Changes to a minibinder against bacterial ribonuclease VapC

Target, ribonuclease VapC: MPLYMLDTDTCAFVMRGPSENLRGKLLATPIDEQAISVITLAELLFGIKLSSQAKRNRPALDAFVKHLTVMEWPEEAAEHYAEIRAHLHKSGQMIGANDLLIASHARCVGAVVVTNNEREFRRVPALKVENWL

Starting binder: NSRIVLEAVLDYFRKKFAVDIEIAASGSDSEETKAAEAELDAAFAELEAAIEEDEEEEEEERRRRRRRRRRR

Folding the sequences together gives this model.
């Protein structure tokens, strides 16, 4: 059974008002098959720190991630990170620093990355990518 | 359960977006924006209730598991 790792952009779309398709996917997919990297959690918390409505946004974020799996970045992902970074460097196709960490994490654990930024994530060799928008 | 909480969270986020849309369309002081804000307030209250119910159910399940282990 596949594990779906929602990237930061997808989670941001959830928090800014999910599309009908995104809502449907989230509700139809078993919750124990949905995860985020701790990297994504850090980015979402940063967004809360910048928000003028943190009082309501923090409990909502906590509720959203409470039943998801928040995955620590595993030591084993370091080899994936080095391989992916070297590949992208040599091909001149570097992606964002946090996206690279998320991609490495997902590939390491065999997860499908769920993202709206398909073009960048598909640059990563052997990474499964879906878009739920 | 976890699905009920997720539905409440997604509804809350959708209502939050609806307020933003209404502000852009009619301004922050319009009656339409005030109505959207009231719906957002209600959605947040429903989310809080869903969270509380979920926490009560988790606490009851933990107590049931502890009782079962003691009988062994």
């Amino acid at each position: 059974m596949p594990l779906y790792m929602l990237d930061t952009d997808t989670c941001a779309f959830v928090m800014r008002g999910p599309s009908e398709n995104l809502r449907g996917k989230l509700l139809a997919t078993p919750i124990d098959e949905q995860a985020i990297s701790v990297i994504t959690l850090a980015e979402l918390l940063f967004g809360i720190k910048l928000s003028s409505q943190a009082k309501r946004n923090r409990p909502a974020l906590d509720a959203f991630v409470k039943h998801l799996t928040v995955m620590e970045w595993p030591e084993e992902a370091a080899e994936h990170y080095a391989e992916i970074r070297a590949h992208l460097h040599k091909s001149g196709q570097m992606i964002g620093a946090n996206d690279l960490l998320i991609a490495s994490h997902a590939r390491c654990v065999g997860a499908v990355v769920v993202t709206n930024n398909e073009r960048e994530f598909r640059r990563v060799p052997a990474l499964k990518v879906e878009n739920w928008l | 359960n976890s699905r009920i909480v997720l539905e409440a969270v997604l509804d809350y986020f959708r209502k939050k977006f609806a307020v933003d849309i209404e502000i852009a369309a009619s301004g922050s002081d319009s009656e339409e924006t005030k109505a959207a804000e009231a719906e957002l307030d209600a959605a947040f209250a429903e989310l809080e209730a869903a969270i509380e119910e979920d926490e009560e159910e988790e606490e009851e399940e933990r107590r049931r598991r502890r009782r079962r282990r003691r009988r062994r």

All structures and binding effects here are computed predictions, and none was measured experimentally.

1. The first step combines K16L, I51D and D54E. Binder K16 grazes target M15, Q53 and N57, I51 rests on target A63, and D54 forms a salt bridge with target K66 and a hydrogen bond with H67. Once these changes are introduced, the predicted interaction weakens sharply. No reliable bound arrangement emerges. A charge at nonpolar position 51 may be costly, but it is not tested alone. The starting design remains the baseline.

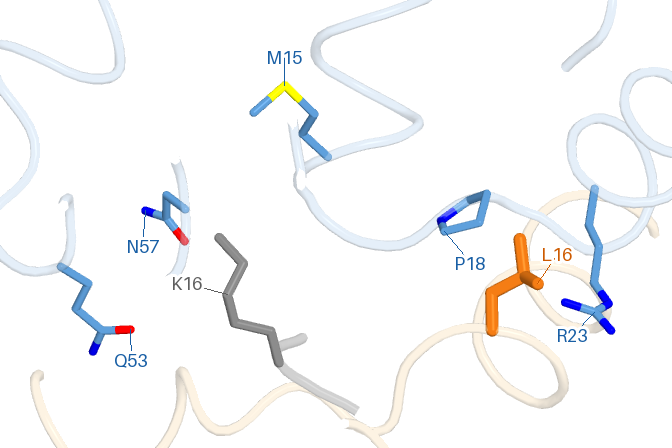
K16L overlaid on the earlier pose, with the old side chain gray, the new one orange, and target M15, P18, R23, Q53 and N57 blue. Throughout, dashed lines are the polar contacts of just the one model drawn; the discussion ignores those that don't recur across predictions.

2. S2P replaces a serine lying against target H67. Predicted effect: strongly favorable for binding. Proline keeps that contact, while binder V5 gains target A63, L6 gains target L26, and Y12 hydrogen-bonds to target N57. Proline suits the start of a helix and may settle helix 1 against the target. S2P enters the baseline.

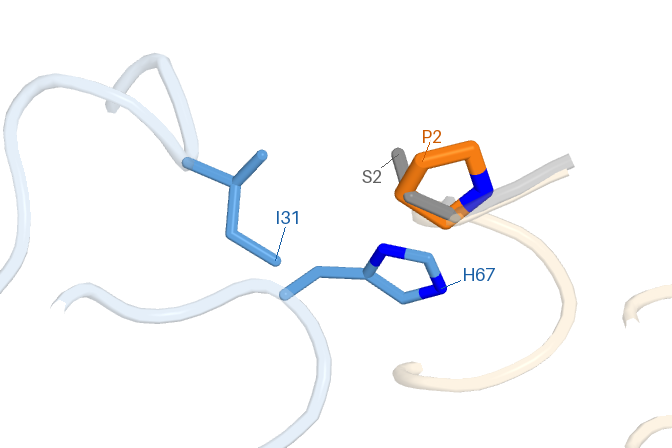
S2P with target I31 and H67.

3. V9S changes a valine touching target A63 and F64. One would expect this variant to bind about as tightly as the baseline. Serine keeps both neighbors, suggesting a small residue suffices. Nearby contacts shuffle: binder E7 gains a salt bridge to target R23, for example, while L6 loses target L26. The change is not kept.

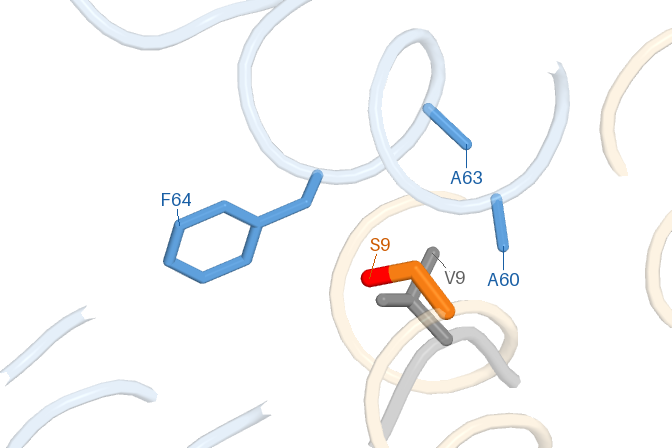
V9S with target A60, A63 and F64.

4. L6F enlarges a leucine nestled against target L26, L27 and F64. With this change, predicted affinity stays roughly put. The ring reaches target I31 and L68 but leaves L27, and binder L10 gains target F64 while losing P18 and R23. Gains and losses may cancel. The baseline stands.

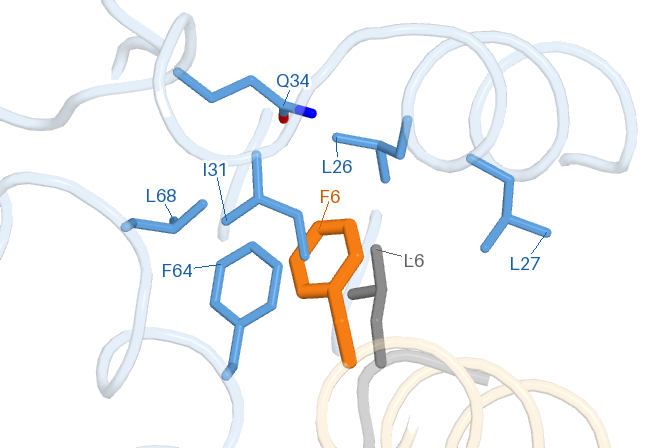
L6F among target L26, L27, I31, Q34, F64 and L68.

5. P2E, V5I and F44E change residues touching target H67, A63 and R56, respectively. Relative to the baseline, the variant is predicted to bind far worse and is dropped. Binder E2 shifts to target I31, I5 only skims target A63, and D54 loses its hydrogen bond to target H67. Binder E44 forms a salt bridge with target R56, apparently too little to offset losing the proline and the aromatic packing.

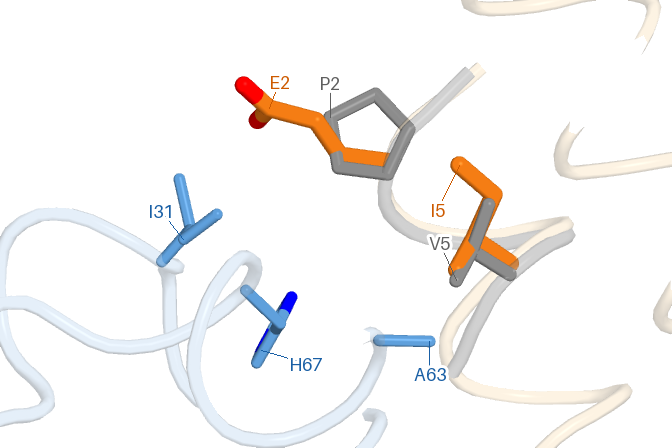
P2E and V5I with target I31, A63 and H67.

6. This step combines V9L, R14E and E55T. Binder V9 touches target A63 and F64, R14 bonds to the target's P18 backbone and pairs with its E20, and E55 grazes target K66. Once these are introduced, the modelled interaction weakens greatly. Binder E14 pairs with target R23 and L9 keeps its neighbors, but P2, V5 and L6 lose target H67, A63 and F64, respectively. The bulkier leucine may displace helix 1. Nothing is kept.

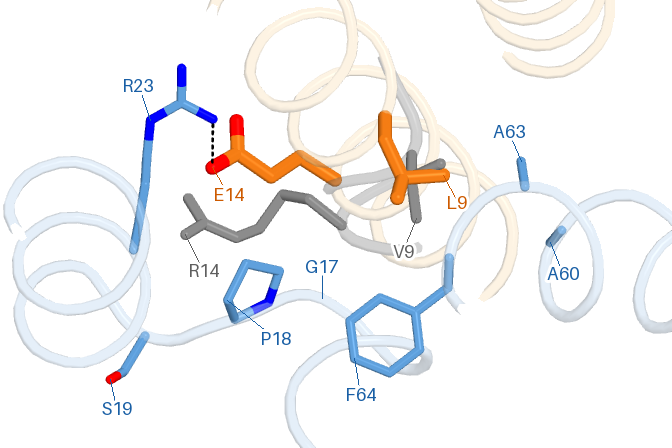
R14E and V9L with target P18, R23, A63 and F64.

7. L6F, V9S and R14E now come together. Binder L6 touches target L26, L27 and F64, V9 touches target A63 and F64, and R14 engages target P18 and E20. Predicted effect: favorable for binding. Binder F6 adds target I31 and L68 while retaining L27, S9 keeps its neighbors, and E14 and E7 both form salt bridges with target R23. The small serine may let the larger ring seat well, though no single change can take the credit. All three enter the baseline.

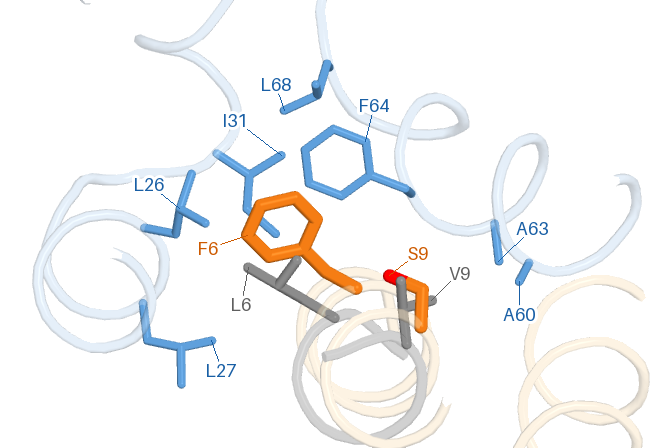
L6F and V9S with target L26, L27, I31, A63, F64 and L68.

8. P2L, V5R and F44E replace residues resting on target H67, A63 and R56, respectively. One would expect this variant to bind far more weakly than the baseline. Its placement is uncertain. As in step 5, both the proline and the ring at binder position 44 are gone, and either loss may matter. The baseline stands.

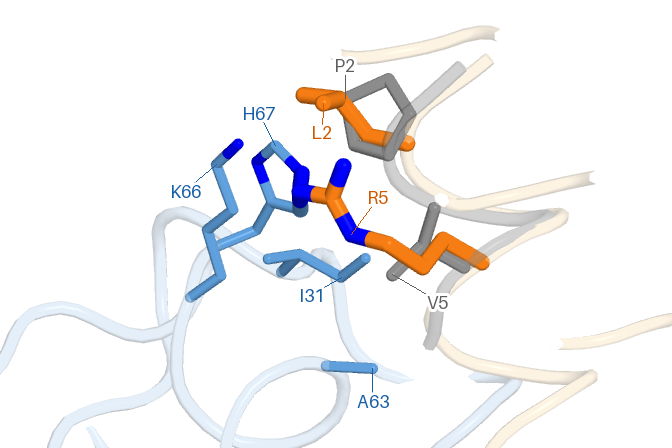
V5R and P2L with target I31, A63, K66 and H67.

9. Next come L10Y, F13L and D54K. Binder L10 touches target L26, L27 and F64, F13 touches target V14, M15 and A60, and D54 engages target K66 and H67. With these changes, predicted affinity falls steeply. There is no dependable complex to inspect, but reshaped hydrophobic packing and a lysine facing target K66 are plausible causes. None is kept.

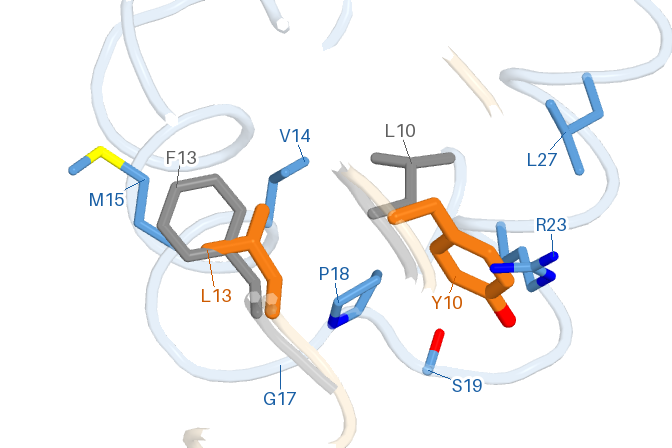
L10Y and F13L overlaid on the earlier pose, with target V14, M15, P18, R23 and L27.

10. This step makes E7R, F13Y and L40H. Binder E7 pairs with target R23 and touches L27, F13 sits on target V14, M15 and A60, and L40 grazes target R56. Relative to the baseline, the variant is predicted to bind worse and is dropped. Binder Y13 adds a hydrogen bond to the target's L61 backbone, and H40 stays peripheral. Binder R7 brings positive charge near target R23, so repulsion is a likely contributor.

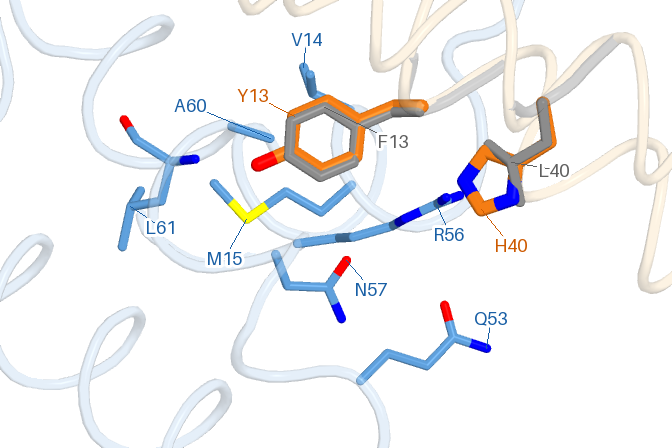
F13Y and L40H with target V14, M15, Q53, R56, A60 and L61.

11. E46N changes a helix 2 residue with no lasting target contact. Once it is introduced, the predicted interaction persists essentially unaltered. Asparagine also stays clear of the target, which probably explains the result. The baseline stands.

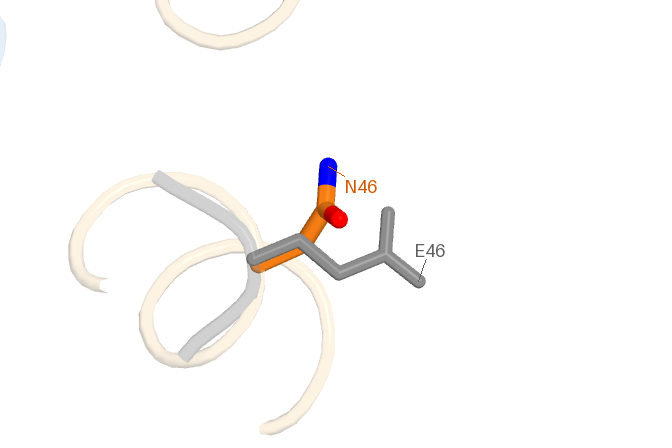
E46N, with no target residue near enough to draw.

12. R3Q replaces an arginine that lies against target L27 and hydrogen-bonds to its backbone. Predicted effect: neutral for binding. Glutamine only brushes target L27 and I31, so the arginine's contacts appear dispensable. The baseline stands.

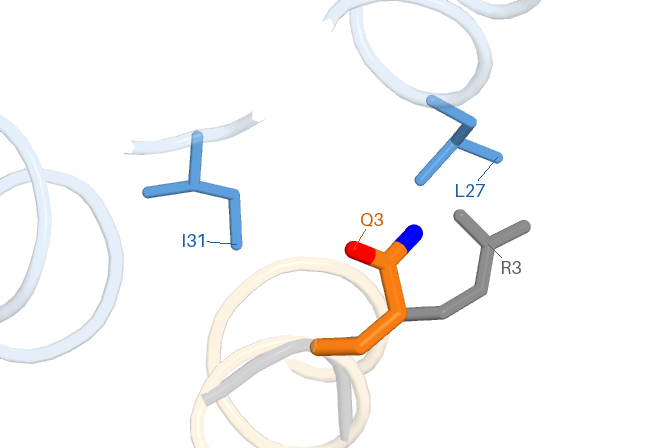
R3Q with target L27 and I31.

13. R67K alters the binder's arginine-rich end, at a position without a stable target partner. One would expect the variant to bind about as tightly as the baseline. Lysine preserves the charge and likewise finds no partner. It is not kept.

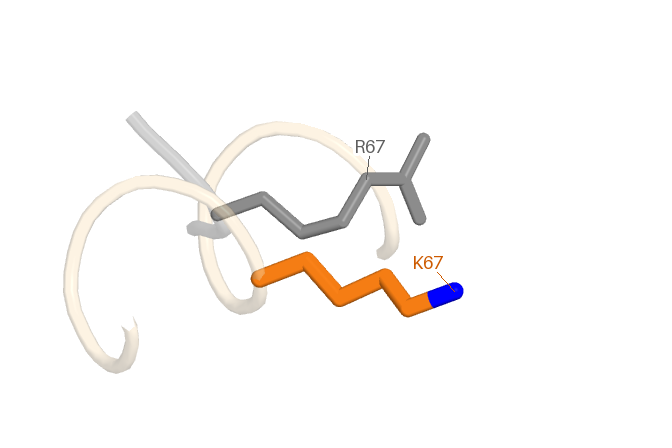
R67K, with no target residue near enough to draw.

14. D11T replaces an aspartate paired with target R23. With this change, affinity is expected to stay about the same. Threonine hydrogen-bonds to that arginine and binder F13 gains target L61, perhaps compensating for the lost salt bridge. The baseline keeps D11.

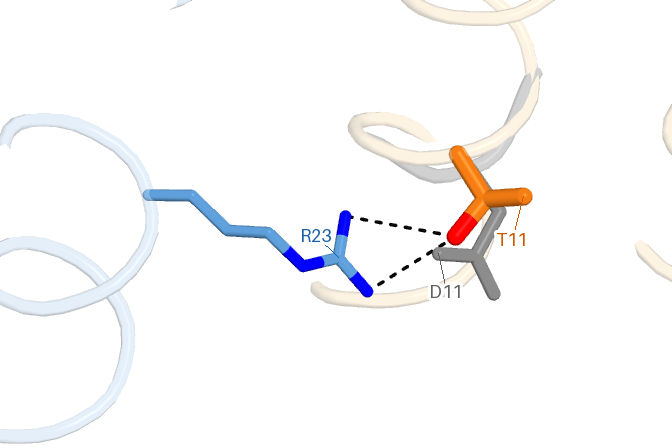
D11T with target R23.

15. This step combines F6L, F13Q and L47V. Binder F6 touches target L26, L27, I31, F64 and L68, F13 touches target V14, M15 and A60, and L47 also meets A60. Relative to the baseline, the variant is predicted to bind far worse and is dropped. It cannot be placed reliably, possibly because too much nonpolar surface disappears at once.

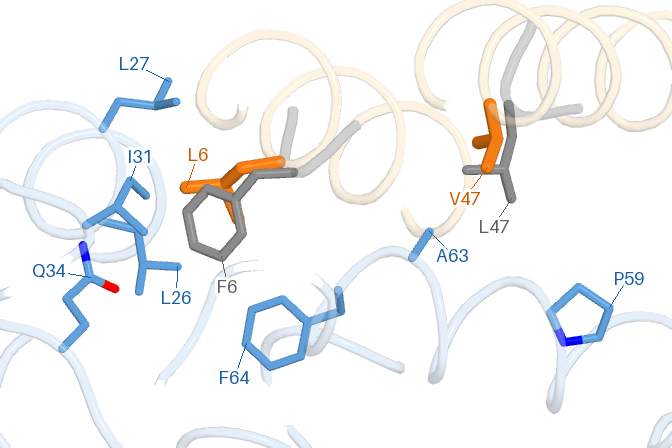
F6L and L47V with target L26, L27, I31, P59, A63 and F64.

16. E58Y replaces a glutamate in a salt bridge with target K66. Once it is introduced, the predicted interaction weakens. Tyrosine finds no lasting contact, and binder E14 loses its packing against target R23. The charge pair with K66 therefore seems useful, and the baseline keeps E58.

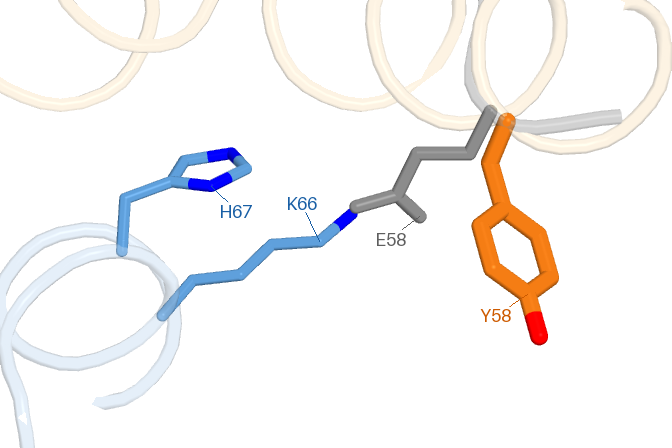
E58Y with target K66 and H67.

17. This step makes R3Q, F17G and E53Q. Binder R3 engages target L27, F17 lies on target R16 and G17, and E53 has no stable partner. Predicted effect: favorable for binding. Binder Q3 and G17 only graze the target, binder Q53 stays clear, and E14 loses packing against target P18 and R23. The contacts do not explain the gain, and R3Q alone is neutral in step 12. All three enter the baseline.

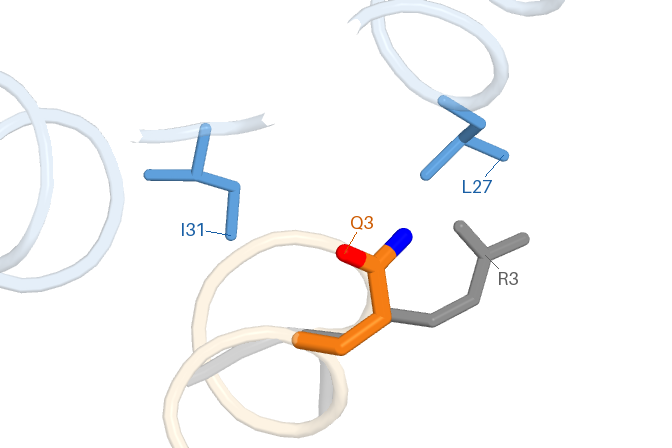
R3Q with target L27 and I31.

18. Next are F13Y, L47K and E58R. Binder F13 touches target V14, M15 and A60, L47 also touches A60, and E58 pairs with target K66. One would expect this variant to bind much more weakly than the baseline. No trustworthy complex results. Lysine beside target A60 and arginine facing target K66 may both be unwelcome. The baseline stands.

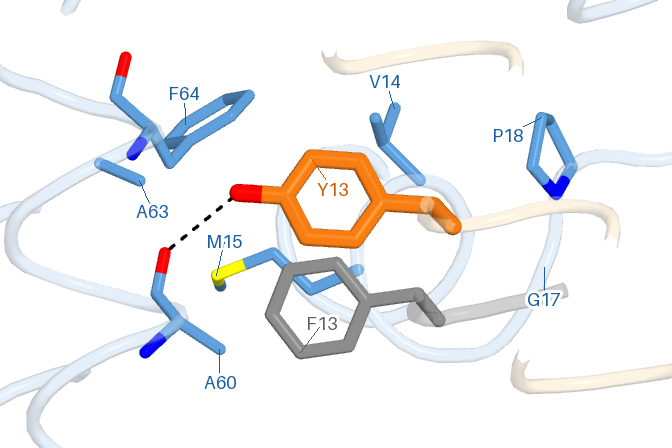
F13Y with target V14, M15, A60, A63 and F64.

19. F6K, D11K and F44H change residues that meet the target's hydrophobic patch around L26 and F64, its R23 and its R56, respectively. With these changes, predicted affinity decreases sharply. Binder K6 hydrogen-bonds to target Q34 and the L26 backbone but loses L27, F64 and L68. Binder K11 loses target R23, while H44 retains target R56. The new polar bonds probably cannot repay the lost packing and charge pairing. Nothing is kept.

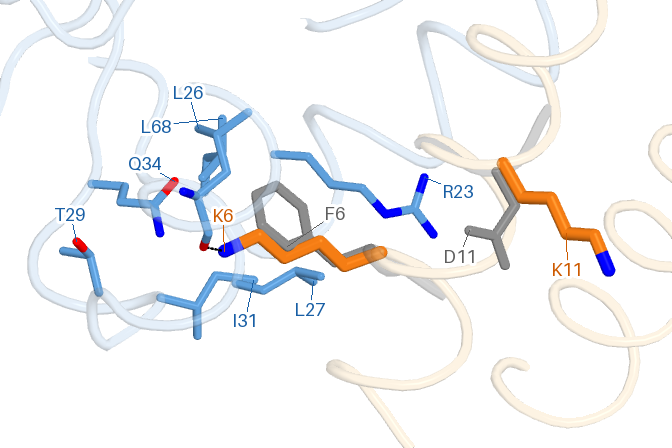
F6K and D11K with target R23, L26, L27, I31, Q34 and L68.

The best design comes from step 17. It carries S2P, R3Q, L6F, V9S, R14E, F17G and E53Q, has a confidently modelled interface, and is predicted to bind far better than the start.

Final binder: NPQIVFEASLDYFEKKGAVDIEIAASGSDSEETKAAEAELDAAFAELEAAIEQDEEEEEEERRRRRRRRRRR

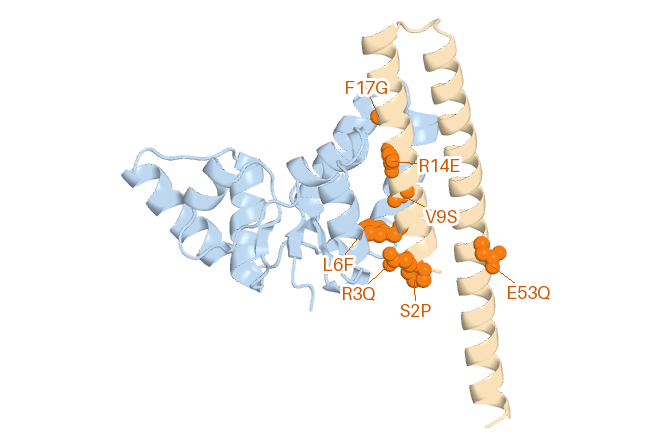
The final complex, with the target pale blue, the binder pale orange, and side chains that differ from the start as orange spheres.

The predictions favor proline at binder position 2, the only change that helps on its own, followed by a hydrophobic face on helix 1. Binder F6 and L10 cover the target patch around L26, L27 and F64, while F13 meets target V14, M15 and A60. Binder position 9 accepts valine or serine, and Y12 hydrogen-bonds to target N57. Nonpolar binder V5, F44, L47 and I51 line target R56, A60 and A63, although they are only tested in combinations.

Around this core, the predictions favor acidic binder residues facing the target's positive charges: E7, D11 and E14 at R23, D41 at R56, and D54 and E58 at K66. Threonine is tolerated at binder position 11, and positions 3, 46 and 67 appear permissive. The predictions disfavor combinations that put positive charge opposite target R23 or K66, introduce charge into the nonpolar face, or replace binder P2 or F13.